Reading the interface of a minibinder against Immunity protein 8

The target is the bacterial Immunity protein 8, or possibly one domain of it: MNKLDIKGIDFGSENLEIYTPEVSGNFCVWLNLTIGLENIDGGHLFQVGICTTSWLEHQTLAKDFYIPRHMIIVNGFDYKLIKSTIDEIISSAERPTWEQSLQVLCRFFSWEYEDYQS

The starting design is an 80-residue minibinder: MKLPKELLEKAEEILKEEAEKIAEKYPDKKPSILIRGYKKSPNEIAFRLMVMFPGEQRFKIVMAVDVVIEGGEARIRVYR

Here is the predicted structure of the unmutated complex.
Amino acid sequence: MNKLDIKGIDFGSENLEIYTPEVSGNFCVWLNLTIGLENIDGGHLFQVGICTTSWLEHQTLAKDFYIPRHMIIVNGFDYKLIKSTIDEIISSAERPTWEQSLQVLCRFFSWEYEDYQS
Amino acid sequence: MKLPKELLEKAEEILKEEAEKIAEKYPDKKPSILIRGYKKSPNEIAFRLMVMFPGEQRFKIVMAVDVVIEGGEARIRVYR
Repeated sequence: MNKLDIKGIDFGSENLEIYTPEVSGNFCVWLNLTIGLENIDGGHLFQVGICTTSWLEHQTLAKDFYIPRHMIIVNGFDYKLIKSTIDEIISSAERPTWEQSLQVLCRFFSWEYEDYQS
Repeated sequence: MKLPKELLEKAEEILKEEAEKIAEKYPDKKPSILIRGYKKSPNEIAFRLMVMFPGEQRFKIVMAVDVVIEGGEARIRVYR
């Protein structure tokens, strides 16, 4: 079992500890994550959408549907809760190899190479 | 293993020049522009130019530069 480690989390230059979306109950904010193996330098860039139900409702009123991928649905921007939820997802994705862990991570987070053709 | 400082500086300069072009192209929109560097492995550092316009929810990668050691030799790779 290889342990995963979150190497970084950001939304540009915002201080996530005090960040407040413009409308507290109606937002969609995509956080940038760097995730790799514990005790090994490096990782890959992922993104996860933090969205309220009101934001999703607005999207479906505009286009009749919305297909949510790689999103965590919340009631407000509580960074402590969001971070702990991300940590739980990362822990649940731990596998014997990085390649196996990556396959699980991609179910929850948008991977920087998701659309990459080899 | 150590990546050459001059290549890392060149990678950042390439992205800073592109960031300046984007800012000049959209003076009224004032997009949020982020140059993010991170290690991909002990032998590879990735740089990403990321842009988010007002009203968008997500930074998008618009240009990438990787500095990598291959066969004992450092190289720079640019992607648009």

The site is mostly strands and loops. The binder's first strand runs past target Asp10, Thr34 and Leu45 to the loop at Asp41 and Gly43. Its second strand reaches target Glu112 and Tyr113, and binder loop residues 57 to 59 lie against target Trp30, Gln47 and Trp55.

Binding was never measured, and every structure and outcome here comes from computational prediction. Each variant mutates the incumbent, the best binder so far, which is initially the starting design.

The binder with p.Arg36Ser + p.Tyr38Asn + p.Met50Trp + p.Phe59Asn is a weaker predicted hit than the incumbent. Ser36 gives up arginine's salt bridge to target Asp10, and Asn38 trades tyrosine's packing on target His44 and Leu45 for a hydrogen bond to the Gly43 backbone. Trp50 still meets target Leu45, but Asn59 leaves Phe11 and Gly12. The smaller side chains probably cover too little surface.

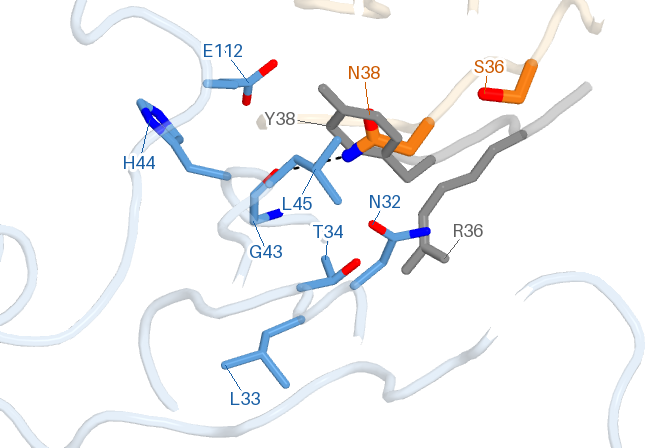
p.Tyr38Asn and p.Arg36Ser near target Thr34, His44 and Leu45, with old side chains gray, new ones orange and target residues blue. Throughout, dashed lines are the polar contacts of just the one model drawn; the text follows the consensus of the predictions, so the two can differ.

Placed in the incumbent, p.Lys39Asp + p.Arg58Val shifts predicted binding very unfavorably. Asp39 keeps its backbone hydrogen bond to target Gly43 but loses the salt bridge to Asp41, whose charge it now shares. Val58 still touches target Trp30 but cannot supply arginine's hydrogen bonds to Gln47 and Ser110. Either loss could be responsible.

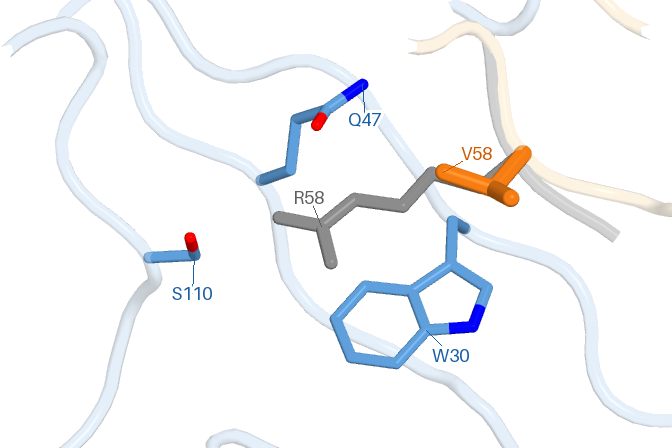
p.Arg58Val with target Trp30, Gln47 and Ser110.

If p.Leu34His + p.Arg36Thr + p.Lys40Ser + p.Pro42His goes ahead, the incumbent is predicted to be roughly matched, so it stays. Thr36 loses the salt bridge to target Asp10, Ser40 leaves target Tyr113, and His42 only grazes target Asp41. Meanwhile His34 settles on target Gly12 and binder Ile61 on target Glu112, perhaps compensating.

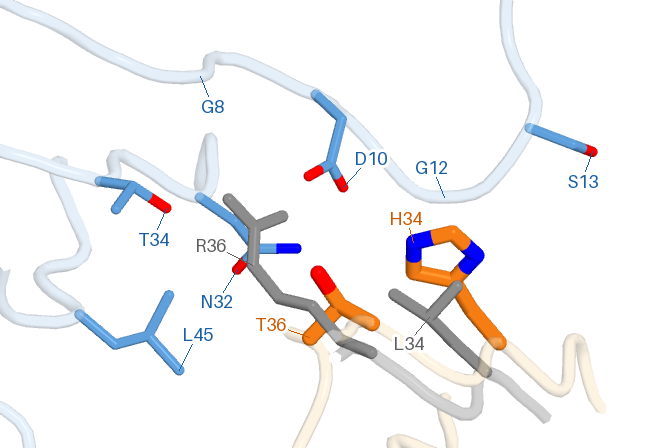
p.Arg36Thr and p.Leu34His with target Asp10, Gly12 and Asn32.

Benchmarked against the incumbent, p.Arg48Leu + p.Arg58Glu ranks far lower for predicted binding. No reliable pose emerges, so we reason from the old contacts. Binder Arg48 paired with target Glu112 and hydrogen-bonded to Tyr113, and leucine can do neither. Glu58 reverses the charge beside target Trp30, whose aromatic ring generally favors cations.

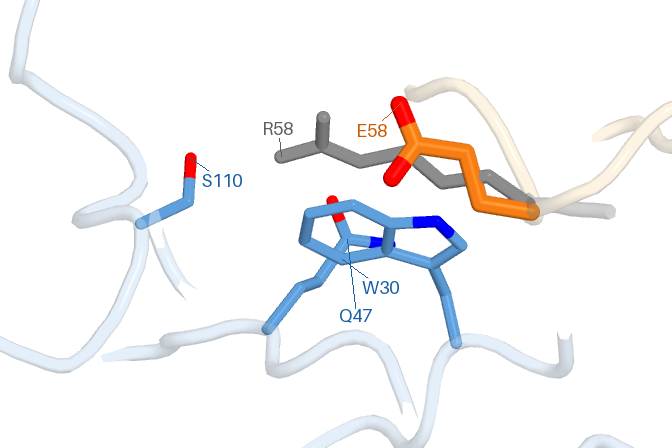
p.Arg58Glu, laid onto the earlier design's pose, with target Trp30, Gln47 and Ser110.

Once p.Arg36Tyr + p.Tyr38Asp + p.Lys40Leu + p.Arg58Lys is introduced, the binder is expected to be much weaker. Its placement is uncertain. The first three mutations remove side chains that bonded to target Asp10, Glu112 and Tyr113, and Asp38 would bring an acid near Glu112. Lys58 preserves charge, and its own effect cannot be separated.

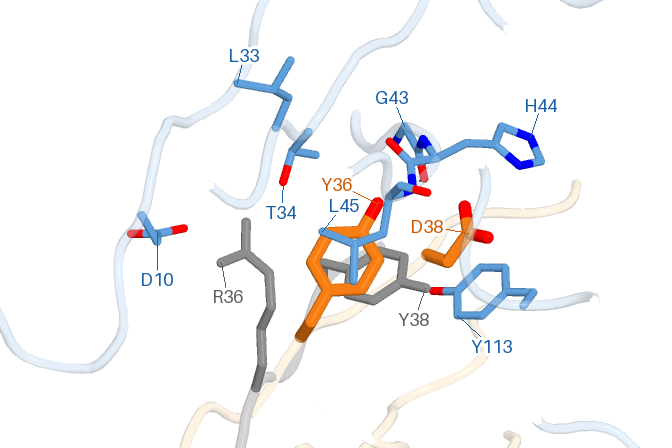
p.Arg36Tyr and p.Tyr38Asp with target Asp10, Thr34, His44 and Leu45.

The binder with p.Arg36Trp + p.Gln57Trp + p.Arg58Val is a far weaker predicted hit, again without a dependable pose. Bulky rings replace flexible side chains that lay against target Leu45 and against Cys28 and Trp55, so crowding is plausible. Val58 also removes a positive charge.

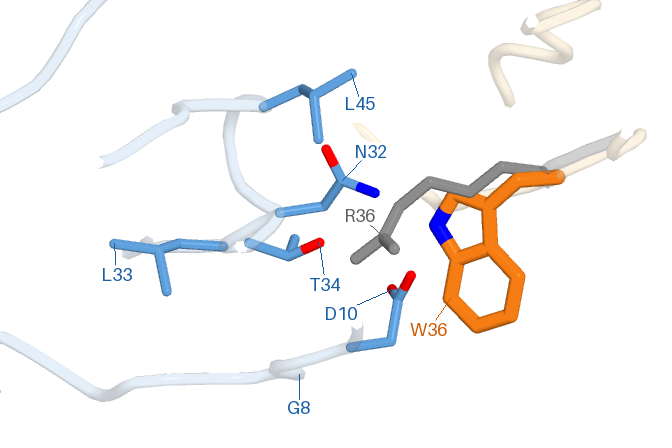
p.Arg36Trp, laid onto the earlier design's pose, with target Asp10, Thr34 and Leu45.

In the incumbent, p.Lys40Glu + p.Pro42Tyr + p.Gln57Met + p.Phe59Ser moves predicted binding sharply downward. The model cannot place it with confidence. Glu40 puts an acid where lysine met target Tyr113, next to Glu112, while both of the binder's contacting loops are altered. No single cause stands out.

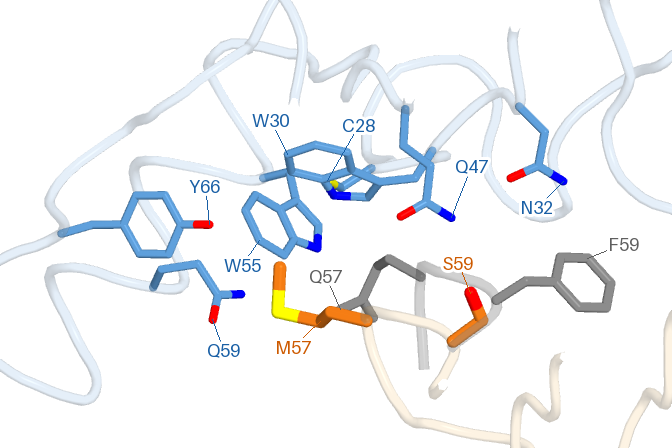
p.Gln57Met and p.Phe59Ser, laid onto the earlier design's pose, with target Cys28, Trp30, Gln47 and Trp55.

With p.Leu34Tyr + p.Tyr79Arg, the incumbent is predicted to be outperformed, and both mutations are carried forward. Leucine only brushed the target, whereas Tyr34 packs on target Gly12 and hydrogen-bonds to Asp10 and Asn32. Glycine leaves room for a ring, and the hydroxyl suits the polar neighbors. Arg79 only skims target Glu112 and Tyr113, though its charge may help.

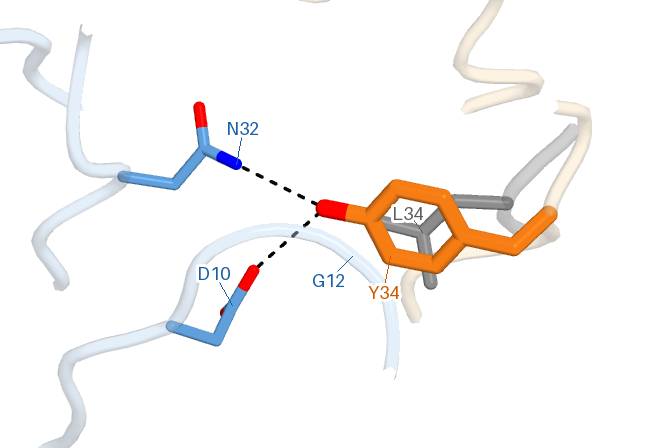
p.Leu34Tyr with target Asp10, Gly12 and Asn32.

Against this new incumbent, p.Arg36Phe + p.Arg48His + p.Arg58Lys + p.Ile61Val ranks far lower for computed binding. Phe36 still packs on target Asp10 and Leu45 but forms no polar bonds. His48 loses the bonds to target Glu112 and Tyr113, and Val61 withdraws from Leu45 and Glu112. Since Lys58 keeps its packing, the losses around target Glu112 are a likelier explanation.

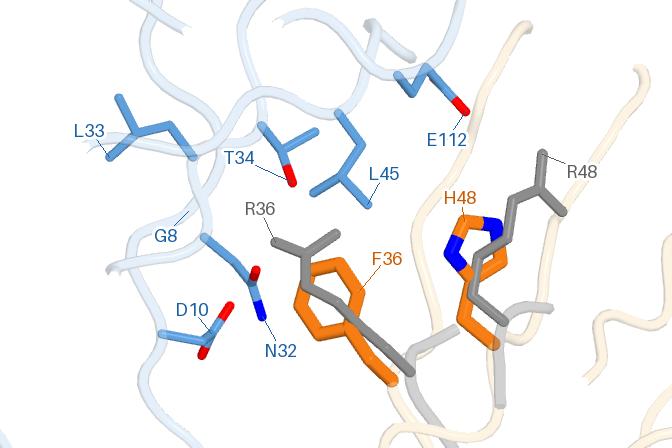
p.Arg36Phe and p.Arg48His with target Asp10, Leu45 and Glu112.

Introducing p.Pro42Arg + p.Ile61Ala + p.Arg79Lys makes a weaker predicted binder. Arg42 loses proline's packing on target Asp41, Ala61 no longer reaches target Leu45 or Glu112, and Lys79 only brushes target Tyr116. The unchanged binder Arg48 also loses its hydrogen bond to target Tyr113, suggesting that its neighbors help position it.

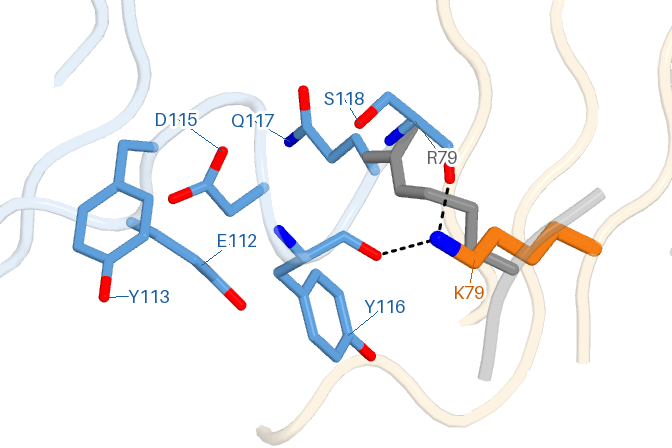
p.Arg79Lys with target Glu112, Tyr113 and Tyr116.

The binder with p.Lys40Asp + p.Arg48Phe + p.Met52Trp is a much weaker predicted hit. No trustworthy pose results. Both positive side chains that bonded to target Tyr113 are gone, along with the salt bridge to Glu112, which probably matters. Trp52 also adds bulk where methionine met target Phe11.

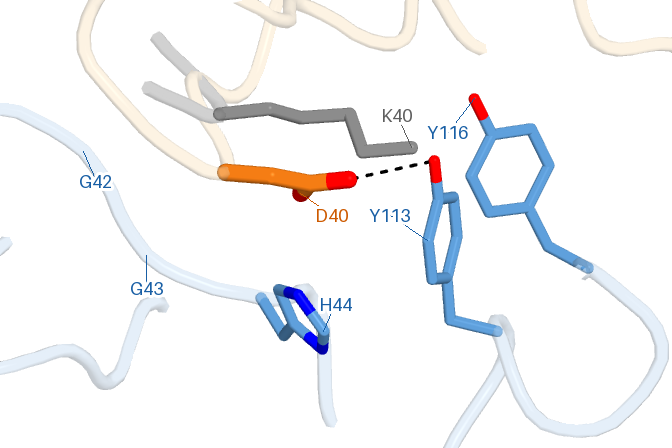
p.Lys40Asp with target Gly43, His44 and Tyr113.

Placing p.Tyr34Ser + p.Tyr38Val + p.Gln57Asp + p.Ile61Met in the incumbent shifts modelled binding very unfavorably. Ser34 and Val38 surrender nearly all the tyrosines' contacts, and the pose moves. Asp57 leaves target Cys28 and Trp55 for a hydrogen bond to Tyr66, while Met61 meets target Tyr113 and Tyr116. Binder Arg58 ends up near target Arg69, a likely repulsion.

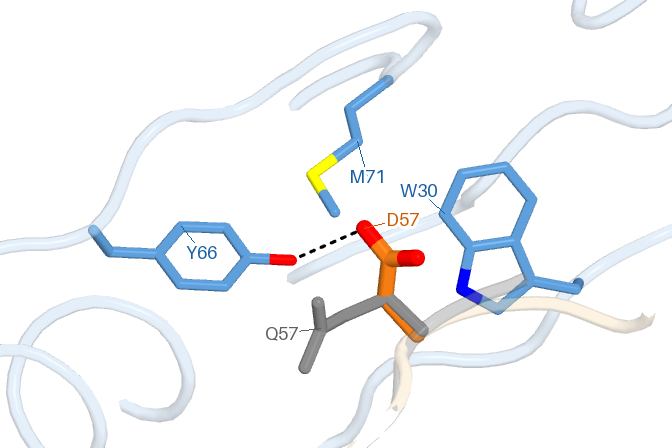
p.Gln57Asp, with the old binder laid onto the new pose, beside target Trp30, Tyr66 and Met71.

If p.Met50Val + p.Gln57His + p.Arg80Lys goes ahead, the incumbent is expected to remain much the better binder. His57 still packs on target Cys28 and Trp55, while binder positions 50 and 80 make little or no contact before or after. Some contacts with target Asp10 and Asp41 fade, but these hardly explain so large a drop.

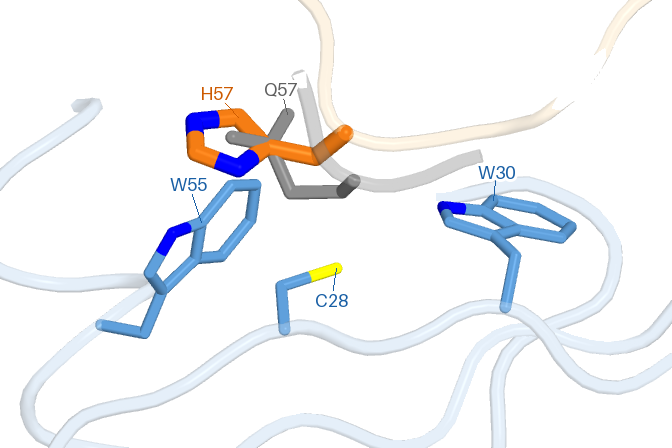
p.Gln57His with target Cys28, Trp30 and Trp55.

Benchmarked against the incumbent, p.Arg36Leu + p.Gly37Arg + p.Lys40Phe + p.Arg58Lys ranks higher for predicted binding, and all four are kept. Leu36 abandons the salt bridge to target Asp10 but retains packing on Leu45, a natural hydrophobic partner. Phe40 exchanges contacts with target Tyr113 for packing on His44, and Lys58 still lies on target Trp30 and Gln47. Arg37 makes no lasting contact, though replacing glycine may steady the strand. The credit cannot be divided.

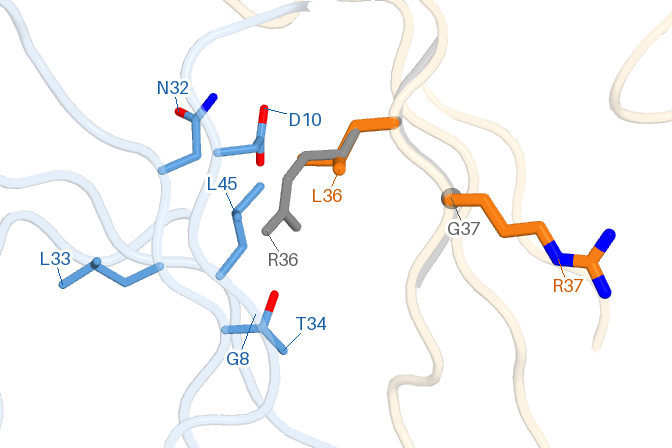
p.Arg36Leu and p.Gly37Arg with target Asp10, Thr34 and Leu45.

Once p.Gln57Pro + p.Phe59Pro is introduced, predicted binding is about the same, and the incumbent stays. Pro57 packs on target Cys28, Trp30 and Trp55 but loses the backbone hydrogen bond to Trp30. Pro59 leaves target Phe11 and Gly12 while keeping its backbone bond to Gln47. A stiffer loop may offset the losses.

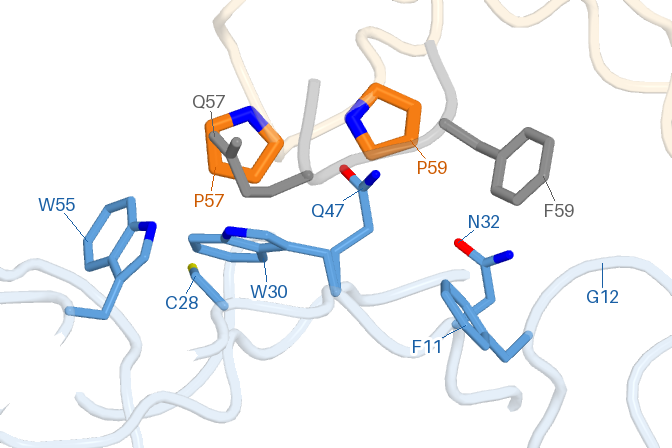
p.Gln57Pro and p.Phe59Pro with target Phe11, Trp30, Gln47 and Trp55.

The binder with p.Ile45Glu + p.Phe59Pro + p.Asp66Asn is a stronger predicted hit and becomes the incumbent. Pro59 again keeps only the backbone bond to target Gln47, and binder positions 45 and 66 have no steady target contact before or after. Binder Leu36, Tyr38 and Phe40 gain packing on target Asn32, His44 and Tyr113 respectively, although binder Lys39 loses its salt bridge. The benefit may be indirect, through better seating of the first strand.

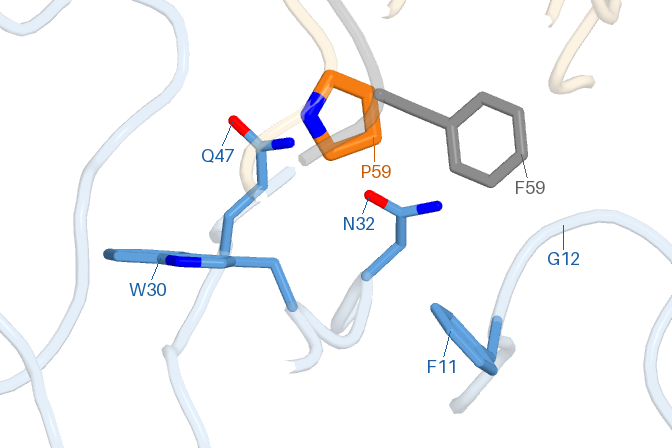
p.Phe59Pro with target Phe11, Gly12 and Gln47.

In this incumbent, p.Leu36Ala + p.Arg48Lys + p.Lys58Glu turns predicted binding sharply for the worse. The pose is unresolved. Ala36 is probably too short to cover target Leu45, Lys48 lacks arginine's broad hydrogen-bonding group, and Glu58 again sets an acid where a cation lay on target Trp30.

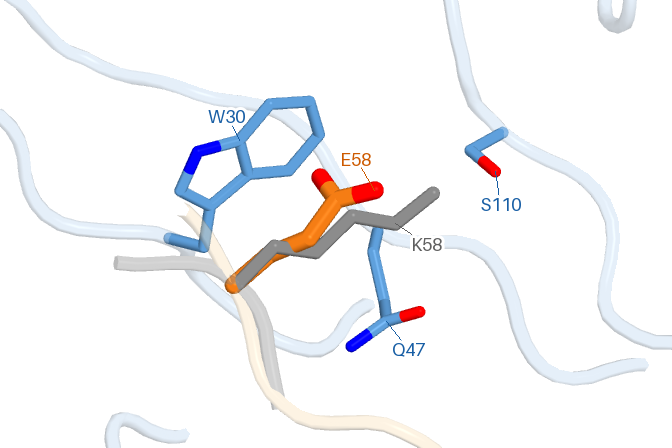
p.Lys58Glu, laid onto the earlier design's pose, with target Trp30, Gln47 and Ser110.

If p.Phe40Asn + p.Pro42Arg + p.Arg48Lys goes ahead, the incumbent is predicted to be by far the better binder. Asn40 loses the ring's packing on target His44 and Tyr113, and Arg42 leaves target Ile40 and Asp41. Lys48 keeps the salt bridge to target Glu112 but not the hydrogen bond to Tyr113. Charge alone seems insufficient to hold this region.

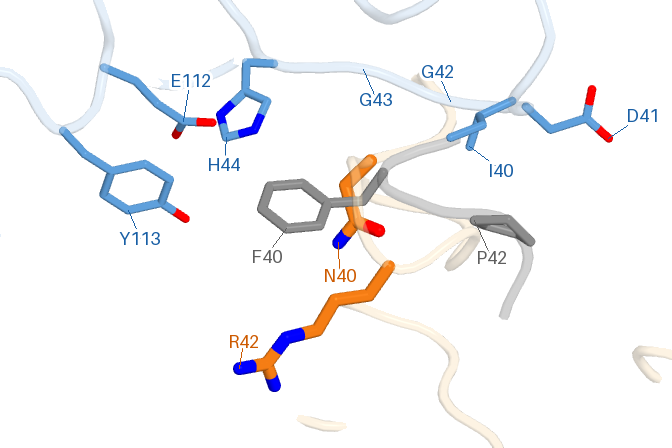
p.Phe40Asn and p.Pro42Arg with target Ile40, Asp41, His44 and Tyr113.

Compared with the incumbent, p.Tyr34Phe + p.Leu36Tyr + p.Met50Asp + p.Gln57Arg ranks far lower for computed binding. No convincing pose is found. Phe34 lacks the hydroxyl for bonding to target Asn32, Tyr36 and Arg57 add bulk near target Leu45 and Trp55 respectively, and Asp50 introduces a charge. Any of these could contribute.

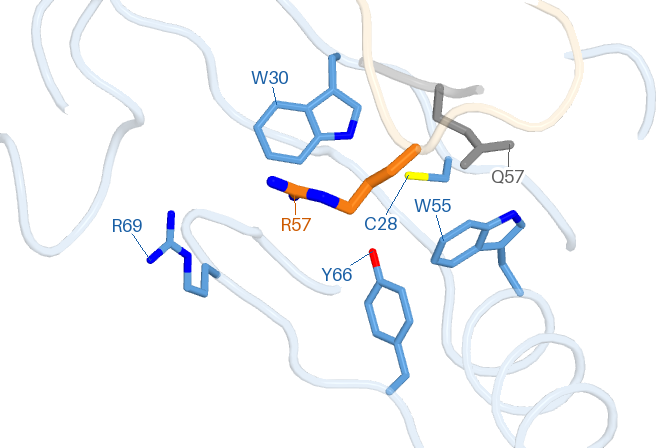
p.Gln57Arg, laid onto the earlier design's pose, with target Cys28, Trp30, Trp55 and Arg69.

The best design overall carries p.Leu34Tyr + p.Arg36Leu + p.Gly37Arg + p.Lys40Phe + p.Ile45Glu + p.Arg58Lys + p.Phe59Pro + p.Asp66Asn + p.Tyr79Arg. It has a confidently modelled interface and far better predicted binding than the start: MKLPKELLEKAEEILKEEAEKIAEKYPDKKPSIYILRYKFSPNEEAFRLMVMFPGEQKPKIVMAVNVVIEGGEARIRVRR

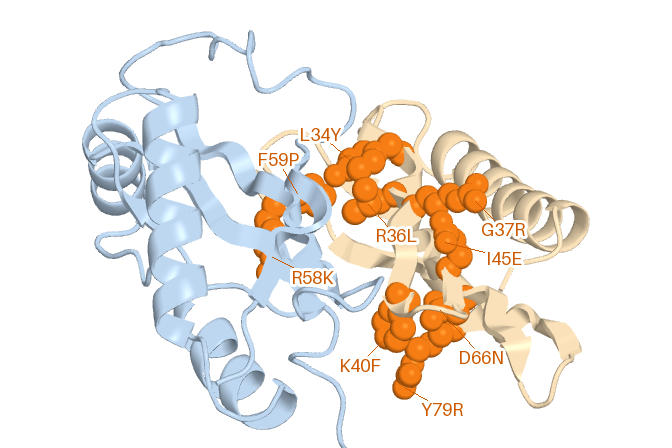
The whole final complex, target pale blue and binder pale orange, with side chains that differ from the start as orange spheres.

What does this target want? Every variant changes several residues, so the answers are inferences. Along the binder's first strand, the predictions favor Tyr34 at target Gly12 and Asn32, a medium hydrophobic Leu36 on target Leu45, and aromatic Tyr38 and Phe40 around target His44. Binder Lys39 and Phe40 bond to the backbone of target Gly43, and binder Pro42 rests on target Ile40 and Asp41.

Elsewhere they favor binder Arg48 for target Glu112 and Tyr113, with binder Ile61 and Arg79 nearby. In the binder loop they favor glutamine or proline at 57 against target Trp55, a long cation at 58 on target Trp30, and a backbone bond from 59 to target Gln47, which proline supports.

The predictions disfavor replacing binder Arg48, even with lysine, and shortening binder Tyr38 or Ile61. They also disfavor aromatics at binder position 36, bulky or charged residues at 57, and acids at 38, 39, 40 or 58.